Student: The target is a bacterial lysozyme: MNTRTIPQGALDLIKSYESLELEAYLCPANVWTIGYGHTGKDVKRGMVISNEAAEELFALDIARFTQGVLRLLKVPVTDNQLGALVSLAFNIGLGAFRESTLLLRLNEGRYEDVPEQFVRWNKGRNAYGALIVLRGLMRRRTAEVDLWLAE

The starting design is a 92-residue minibinder: MKKISDKELEKLLDLAAKIYRKMKKLGKKDASKAFRKYMYYLLDILDGDEKSYKEFKKYAKKQLKKTKDPELKKDIKDFVKFMDKIFKKVNQ

Predicted structure:
Amino acid sequence: MNTRTIPQGALDLIKSYESLELEAYLCPANVWTIGYGHTGKDVKRGMVISNEAAEELFALDIARFTQGVLRLLKVPVTDNQLGALVSLAFNIGLGAFRESTLLLRLNEGRYEDVPEQFVRWNKGRNAYGALIVLRGLMRRRTAEVDLWLAE
Amino acid sequence: MKKISDKELEKLLDLAAKIYRKMKKLGKKDASKAFRKYMYYLLDILDGDEKSYKEFKKYAKKQLKKTKDPELKKDIKDFVKFMDKIFKKVNQ
Repeated sequence: MNTRTIPQGALDLIKSYESLELEAYLCPANVWTIGYGHTGKDVKRGMVISNEAAEELFALDIARFTQGVLRLLKVPVTDNQLGALVSLAFNIGLGAFRESTLLLRLNEGRYEDVPEQFVRWNKGRNAYGALIVLRGLMRRRTAEVDLWLAE
Repeated sequence: MKKISDKELEKLLDLAAKIYRKMKKLGKKDASKAFRKYMYYLLDILDGDEKSYKEFKKYAKKQLKKTKDPELKKDIKDFVKFMDKIFKKVNQ
């Protein structure tokens, strides 16, 4: 359980929706970011990494988010379902995931409510800081639902 | 600026989810496949894609022909009707 990994399809999904940036940049929330969405005290202005370093950071981040999701689950999930949950948590953060209606209903055994709850996580901030529906998030949530429903 | 409201989007999602849950309750083995198709059609229609809209109508017609349960038929018809409304609005 604690060493459980997510399937390659989930890793591919996450990478397809996270831009690879080899030079540190400031995200809209004013957080220094690099690689496949990696943040942390290690990321500073002017930092540049190789493709190989970005892959290593991604693997470490995925392991961290997978462990975080597993610690919050009170019901069994398939590997594909875990991958979908990790993809969501990777995008919205473990804090938001912890407090989500999705997790609440899933932990009550209400698996049939989960696809709808994924697609409700469809808002992000535009260039002016306003919270709006983003079509890119809609597509990502739909791909995560597809993964959740696989098999 | 989006042409549809958050409430309209939520209604689309609710209608698609209702079909999925009804198909699962009835033991339909293609429930997941149908939900997947409806979600991708929904996204394409939000972009105003006429080809995908025509494909959606064909798929929904096929599903209606194969469905005997009157409540599932109604759920599919309600979804189609609202998708028609949204497609028309997006293409105005």

How does it sit?

Tutor: Two helices make the contacts. Residues numbered above 100 here are the target's, and the rest are the binder's. On helix 1, Leu9 rests against Val133 and Met138, while Glu10 and Asp14 pair with Arg120, and Arg21 with Glu116. On helix 2, Phe35, Met39 and Leu43 cover a largely nonpolar stretch, Arg36 pairs with Asp146, and Asp47 with Arg135 and Arg139. Structures and outcomes alike come from comparing computed models, not from measurement.

Student: Does L9I help or hurt?

Tutor: It is predicted to help greatly, and this mutant becomes the running best. Ile9 touches Val133 and Met138 just as leucine did. Its branching may fit better, but the contacts don't explain so large a gain.

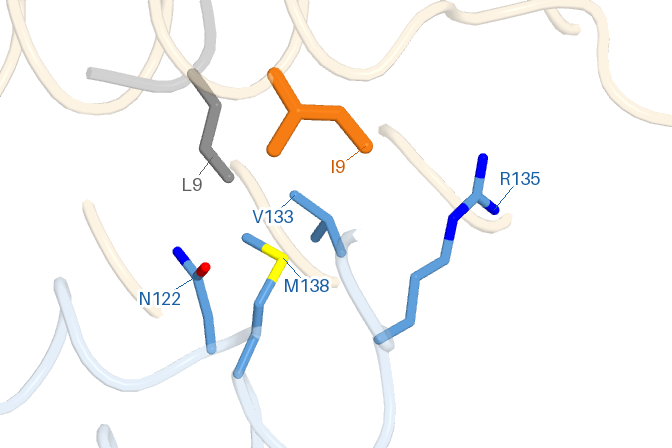
L9I near target Val133 and Met138, with the old side chain gray, the new one orange and target residues blue. Here and below, any dashes link polar atoms that lie close in one sampled model; the text follows the consensus of the predictions, so the two can differ.

Student: What happens to binding with Y20I+R21I?

Tutor: Predicted binding decreases, so the pair is dropped. On helix 1, Tyr20 lies against Glu112 and Pro115 and hydrogen-bonds to the Glu112 backbone, while Arg21 pairs with Glu116. Neither isoleucine keeps a steady contact. Those losses apparently outweigh removing a positive charge near Arg120 and gaining a hydrogen bond from Ser32 to Glu112.

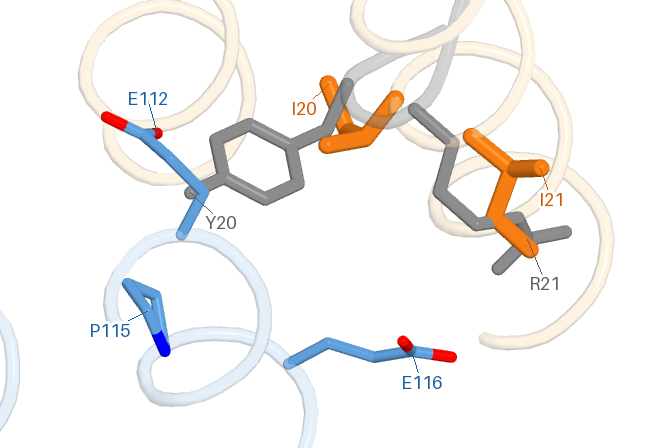
Y20I+R21I beside target Glu112, Pro115 and Glu116.

Student: How does M39L+L43R affect the favorability of binding?

Tutor: It goes down sharply in the model, and the running best stands. Leu39 keeps Val119 and adds Val145, but Arg43 retains only Arg139, losing leucine's contacts with Met138 and Thr142. A positive charge beside a target arginine is a plausible culprit, though the two substitutions aren't separated.

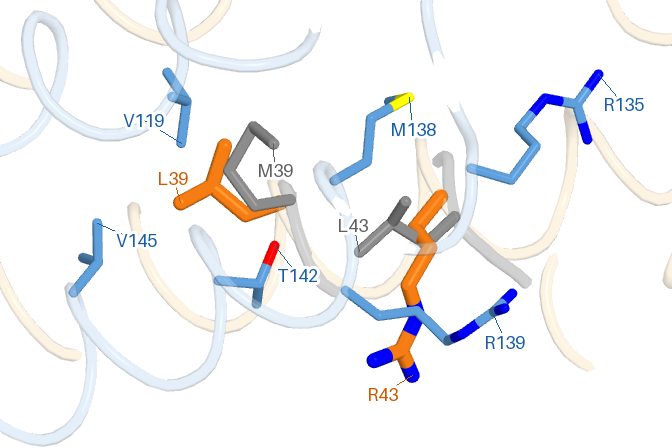
M39L+L43R among target Val119, Met138, Arg139, Thr142 and Val145.

Student: Any binding penalty from D14W+F35L?

Tutor: None; it's a predicted bonus, and both join the running best. Trp14 gives up the salt bridge to Arg120 and only grazes Glu116. Leu35 keeps Pro115 but trades Glu116 and Val119 for Leu149. Elsewhere, Leu13 gains Val119, Tyr20 gains Leu149 and Met39 gains Thr142. Tyr20 loses its hydrogen bond, and Arg21 is no longer close to Arg120. The helices may settle better overall, but neither substitution can take sole credit.

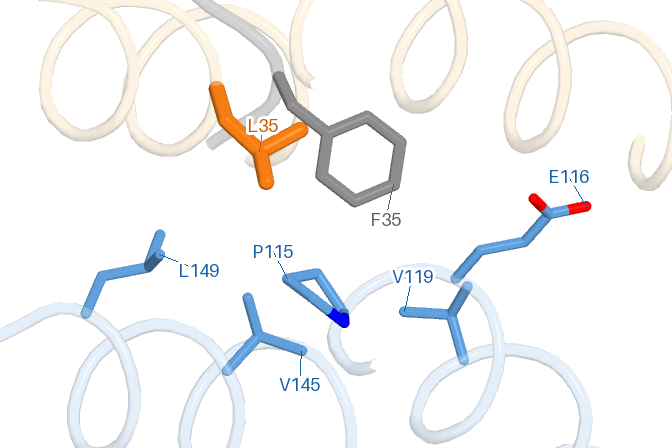
F35L near target Pro115, Glu116, Val119 and Leu149.

Student: Does R21N+S32G help or hurt?

Tutor: It hurts badly in the prediction and isn't kept. Short, neutral Asn21 loses arginine's salt bridge to Glu116 and its contact with Glu112. Gly32, on helix 2, scarcely reaches Leu149, where serine rested, and may also loosen the helix. Leu13, Tyr20 and Leu35 lose contacts too.

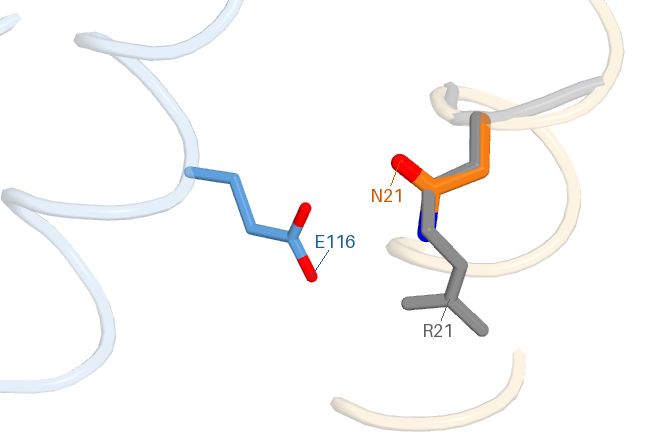
R21N near target Glu116, with the old binder laid onto the new pose.

Student: What would M39F+L43M do to binding?

Tutor: Binding is expected to decrease, so neither carries forward. Phe39 adds Val119 to methionine's contacts with Thr142 and Val145, but Met43 loses Thr142, as does Tyr40. Arg36 shifts its packing from Asp146 to Leu149. Perhaps the new shapes disturb the seating of helix 2.

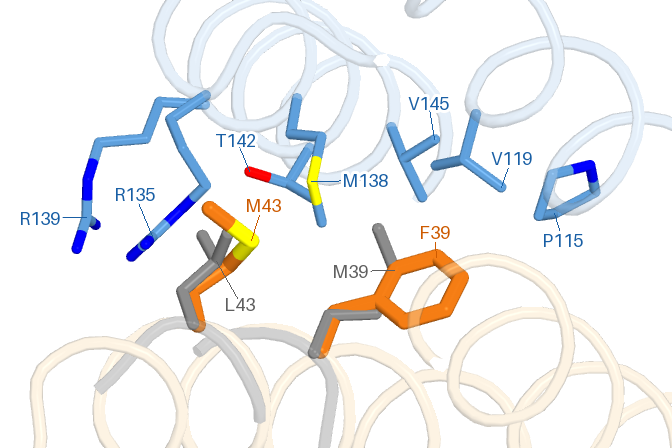
M39F+L43M among target Val119, Met138, Arg139, Thr142 and Val145.

Student: Is binding more or less favorable with A17L?

Tutor: Far less, by prediction, so alanine stays. Ala17 on helix 1 sits against Glu116. Leucine also reaches Pro115, and Asp44 gains a salt bridge to Arg139, but Tyr20 loses Glu112 and Pro115, and Asp6 loses a hydrogen bond to the Val133 backbone. The extra bulk probably wedges the helix away.

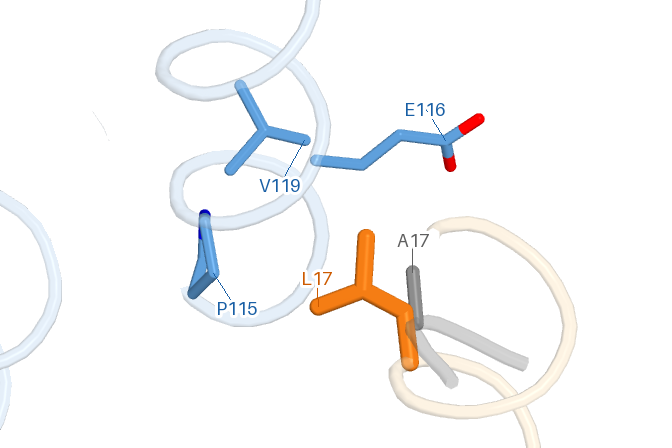
A17L beside target Pro115, Glu116 and Val119.

Student: Does D6H+E10I carry a penalty?

Tutor: Yes, a large predicted one, and the mutant is set aside. In the running best, Asp6 hydrogen-bonds to the Val133 backbone and Glu10 pairs with Lys123. His6 still touches Val133 but bonds to Lys123 instead, while Ile10 merely brushes Arg120 and Asn122. Ile9 and Leu46 also lose packing, suggesting that one or both acids help anchor the binder.

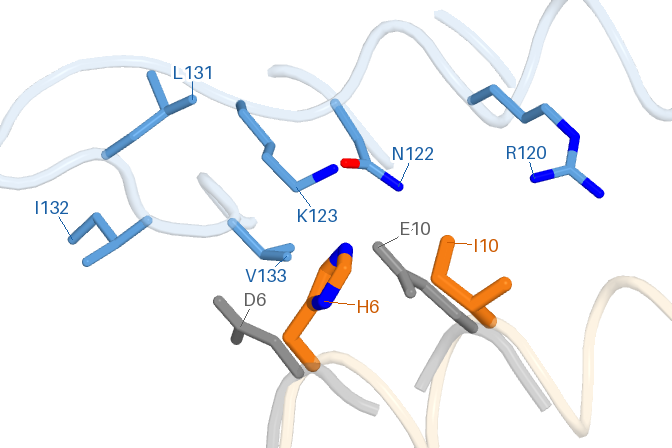
D6H+E10I near target Arg120, Asn122, Lys123 and Val133.

Student: Will E10W+Y20W help or hurt?

Tutor: It is predicted to hurt greatly and is discarded. Bulky rings replace both the partner of Lys123 and the tyrosine lying against Glu112, Pro115 and Leu149. The mutant can't be placed reliably on the target, so its new contacts are unknown.

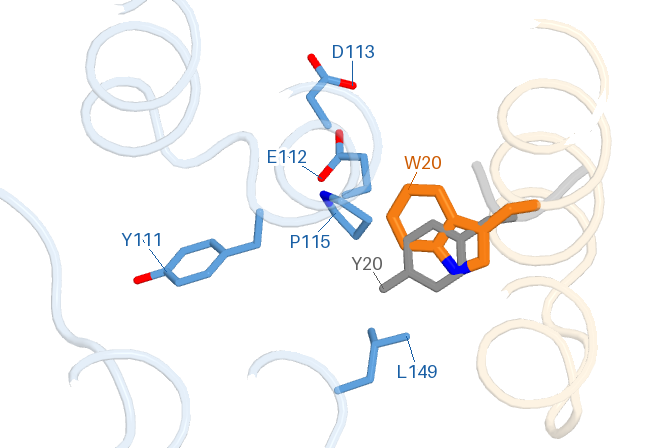
Y20W with target Glu112, Pro115 and Leu149.

Student: What happens to binding after R21W+R36P?

Tutor: Computed binding falls steeply, so both arginines stay. The salt bridges to Glu116 and Asp146 vanish: Trp21 hardly meets the target, and Pro36 touches Asp146 without a charge to offer. Tyr40 also loses its hold on Asp146, possibly because proline distorts helix 2.

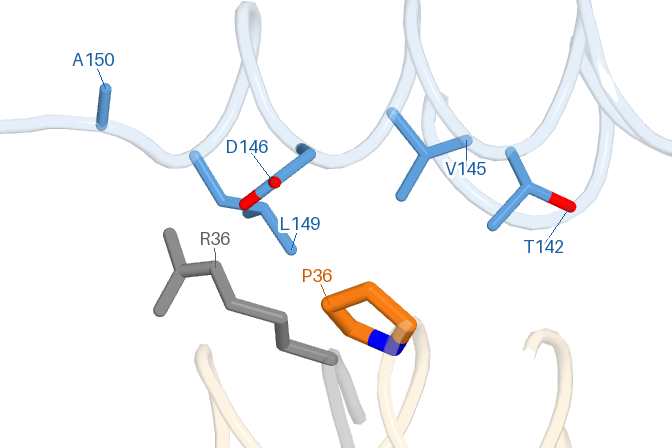
R36P near target Thr142, Asp146 and Leu149.

Student: How does D47Q affect the favorability of binding?

Tutor: It drops a long way in the model, leaving the running best unchanged. Asp47 on helix 2 forms salt bridges with Arg135 and Arg139, whereas neutral glutamine only skims them. The negative charge seems to matter.

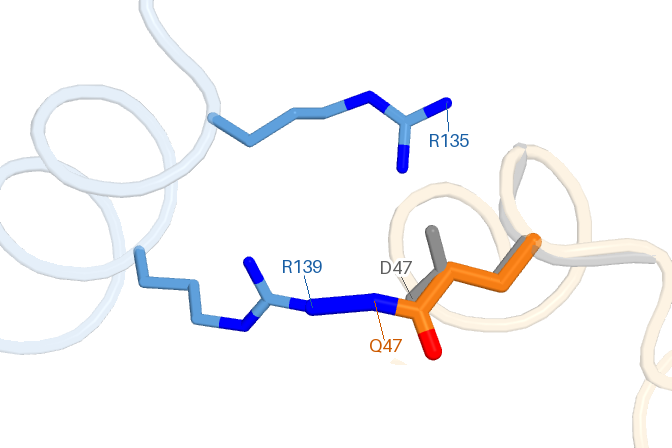
D47Q facing target Arg135 and Arg139.

Student: Any penalty from L43A?

Tutor: Yes, a heavy one is predicted, so leucine remains. Leu43 spans Met138, Arg139 and Thr142, but alanine scarcely reaches even Arg139. A new salt bridge from Asp44 to Arg139 and contact between Arg36 and Leu149 apparently can't replace that packing.

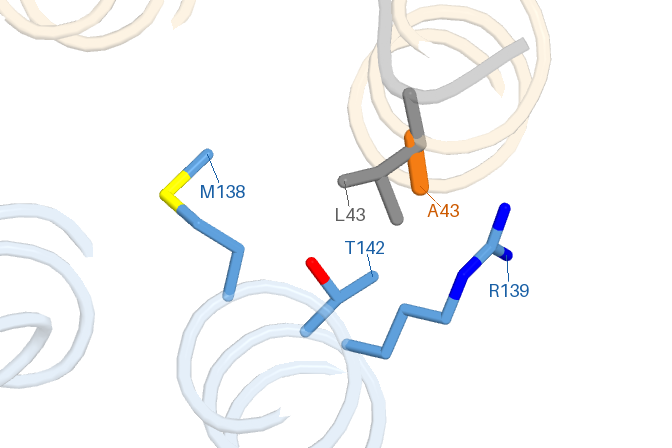
L43A beside target Met138, Arg139 and Thr142.

Student: Is D47Y a help or a hindrance?

Tutor: A major hindrance, the prediction says, and it isn't kept. Tyrosine makes only glancing contact with the arginines that aspartate pairs with, while Leu43 loses Arg139 and Leu46 loses Met138. As with glutamine, the missing charge is the likely cause.

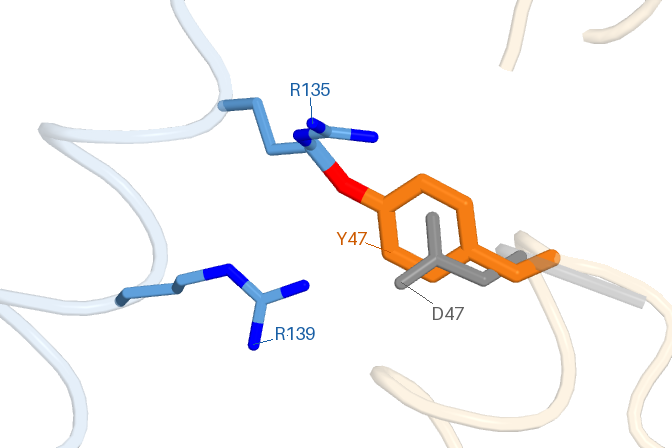
D47Y facing target Arg135 and Arg139.

Student: What does R21K do to binding?

Tutor: Predicted binding stays about the same, and the running best keeps arginine. Lys21 preserves the salt bridge to Glu116 and trades contact with Glu112 for a salt bridge to Asp113. Either positive side chain seems to suit this acidic patch.

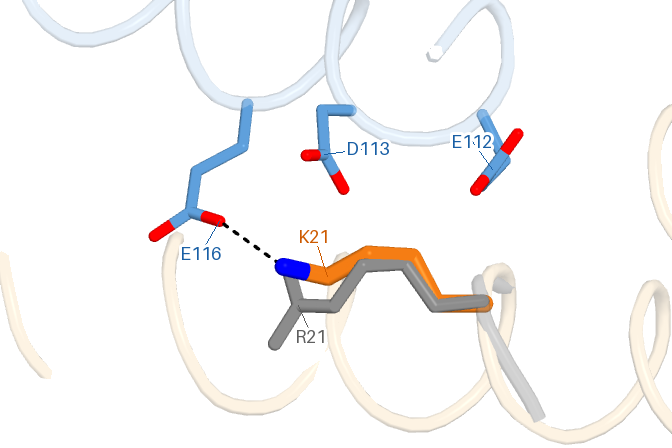
R21K among target Glu112, Asp113 and Glu116.

Student: How does M39L+V90I affect the favorability of binding?

Tutor: It goes up in the model, making this the running best. Leu39 touches Thr142 and Val145 as methionine did, and position 90, on helix 4, has no lasting target contact either way. The contacts don't explain the gain or show which substitution supplies it. It does hint that L43R was the trouble in M39L+L43R, although the background differs.

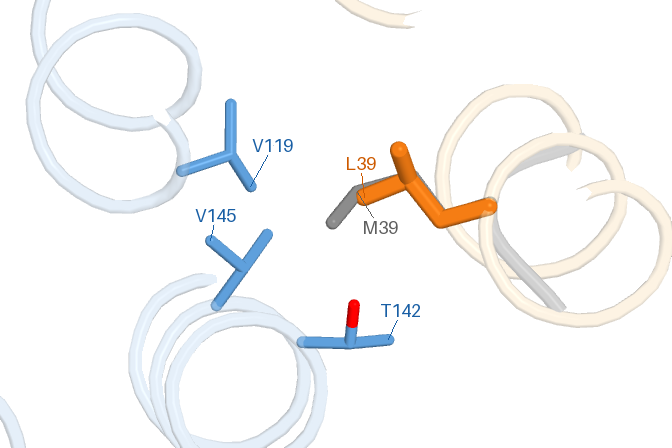
M39L near target Val119, Thr142 and Val145.

Student: Is there a penalty for Y40F+L42P?

Tutor: Yes, a large computed one, so the pair is dropped. Phe40 still lies against Thr142 and Asp146 but lacks the hydroxyl that hydrogen-bonds to Asp146. Leu42 only grazes Met138; Pro42 makes no steady contact, and Leu46 loses Met138 too. The missing hydrogen bond, a proline-bent helix 2, or both could be responsible.

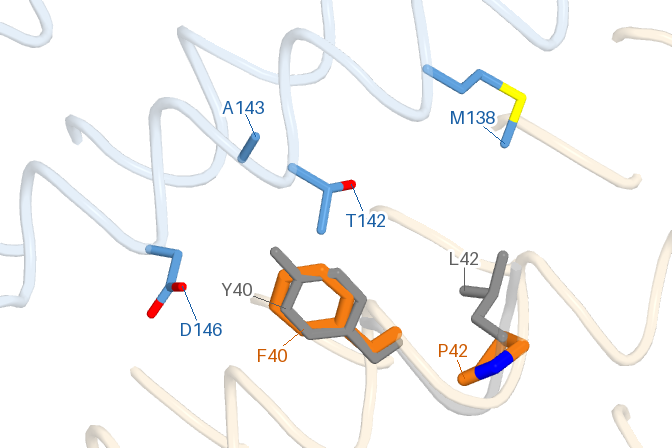
Y40F+L42P near target Met138, Thr142 and Asp146.

Student: Which design is best overall?

Tutor: The one carrying L9I+D14W+F35L+M39L+V90I, predicted to bind far better than the start, with a confidently modelled interface: MKKISDKEIEKLLWLAAKIYRKMKKLGKKDASKALRKYLYYLLDILDGDEKSYKEFKKYAKKQLKKTKDPELKKDIKDFVKFMDKIFKKINQ

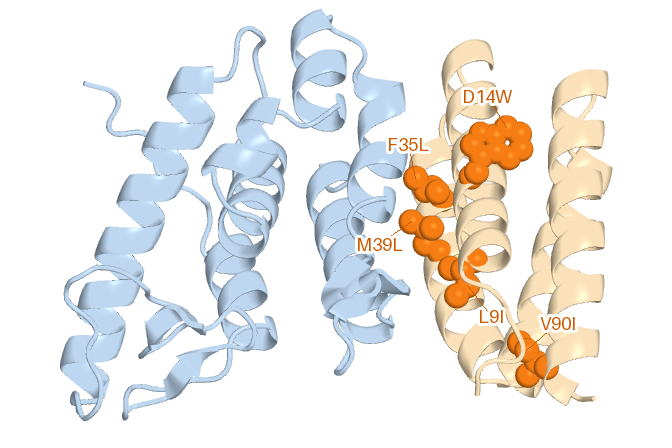
The final complex, with the target pale blue, the binder pale orange and side chains that differ from the start as orange spheres.

Student: So what does this target want from a binder?

Tutor: The predictions favor a snug aliphatic center: isoleucine at 9 against Val133 and Met138, and leucine at 43 across Met138, Arg139 and Thr142. Leucines at 35 and 39 fit too, though each arrives with another substitution. Position 17 does better small, leaving Tyr20 against Glu112 and Pro115.

Around that center, they favor matched charges and hydrogen bonds: aspartate at 47 for Arg135 and Arg139, and arginine or lysine at 21 for Glu116. Paired substitutions suggest, less directly, keeping Asp6 for the Val133 backbone, Glu10 for Lys123, and Arg36 and Tyr40 for Asp146. They argue against neutralizing those charges, enlarging Ala17, shrinking or charging Leu43, and putting proline or glycine into helix 2.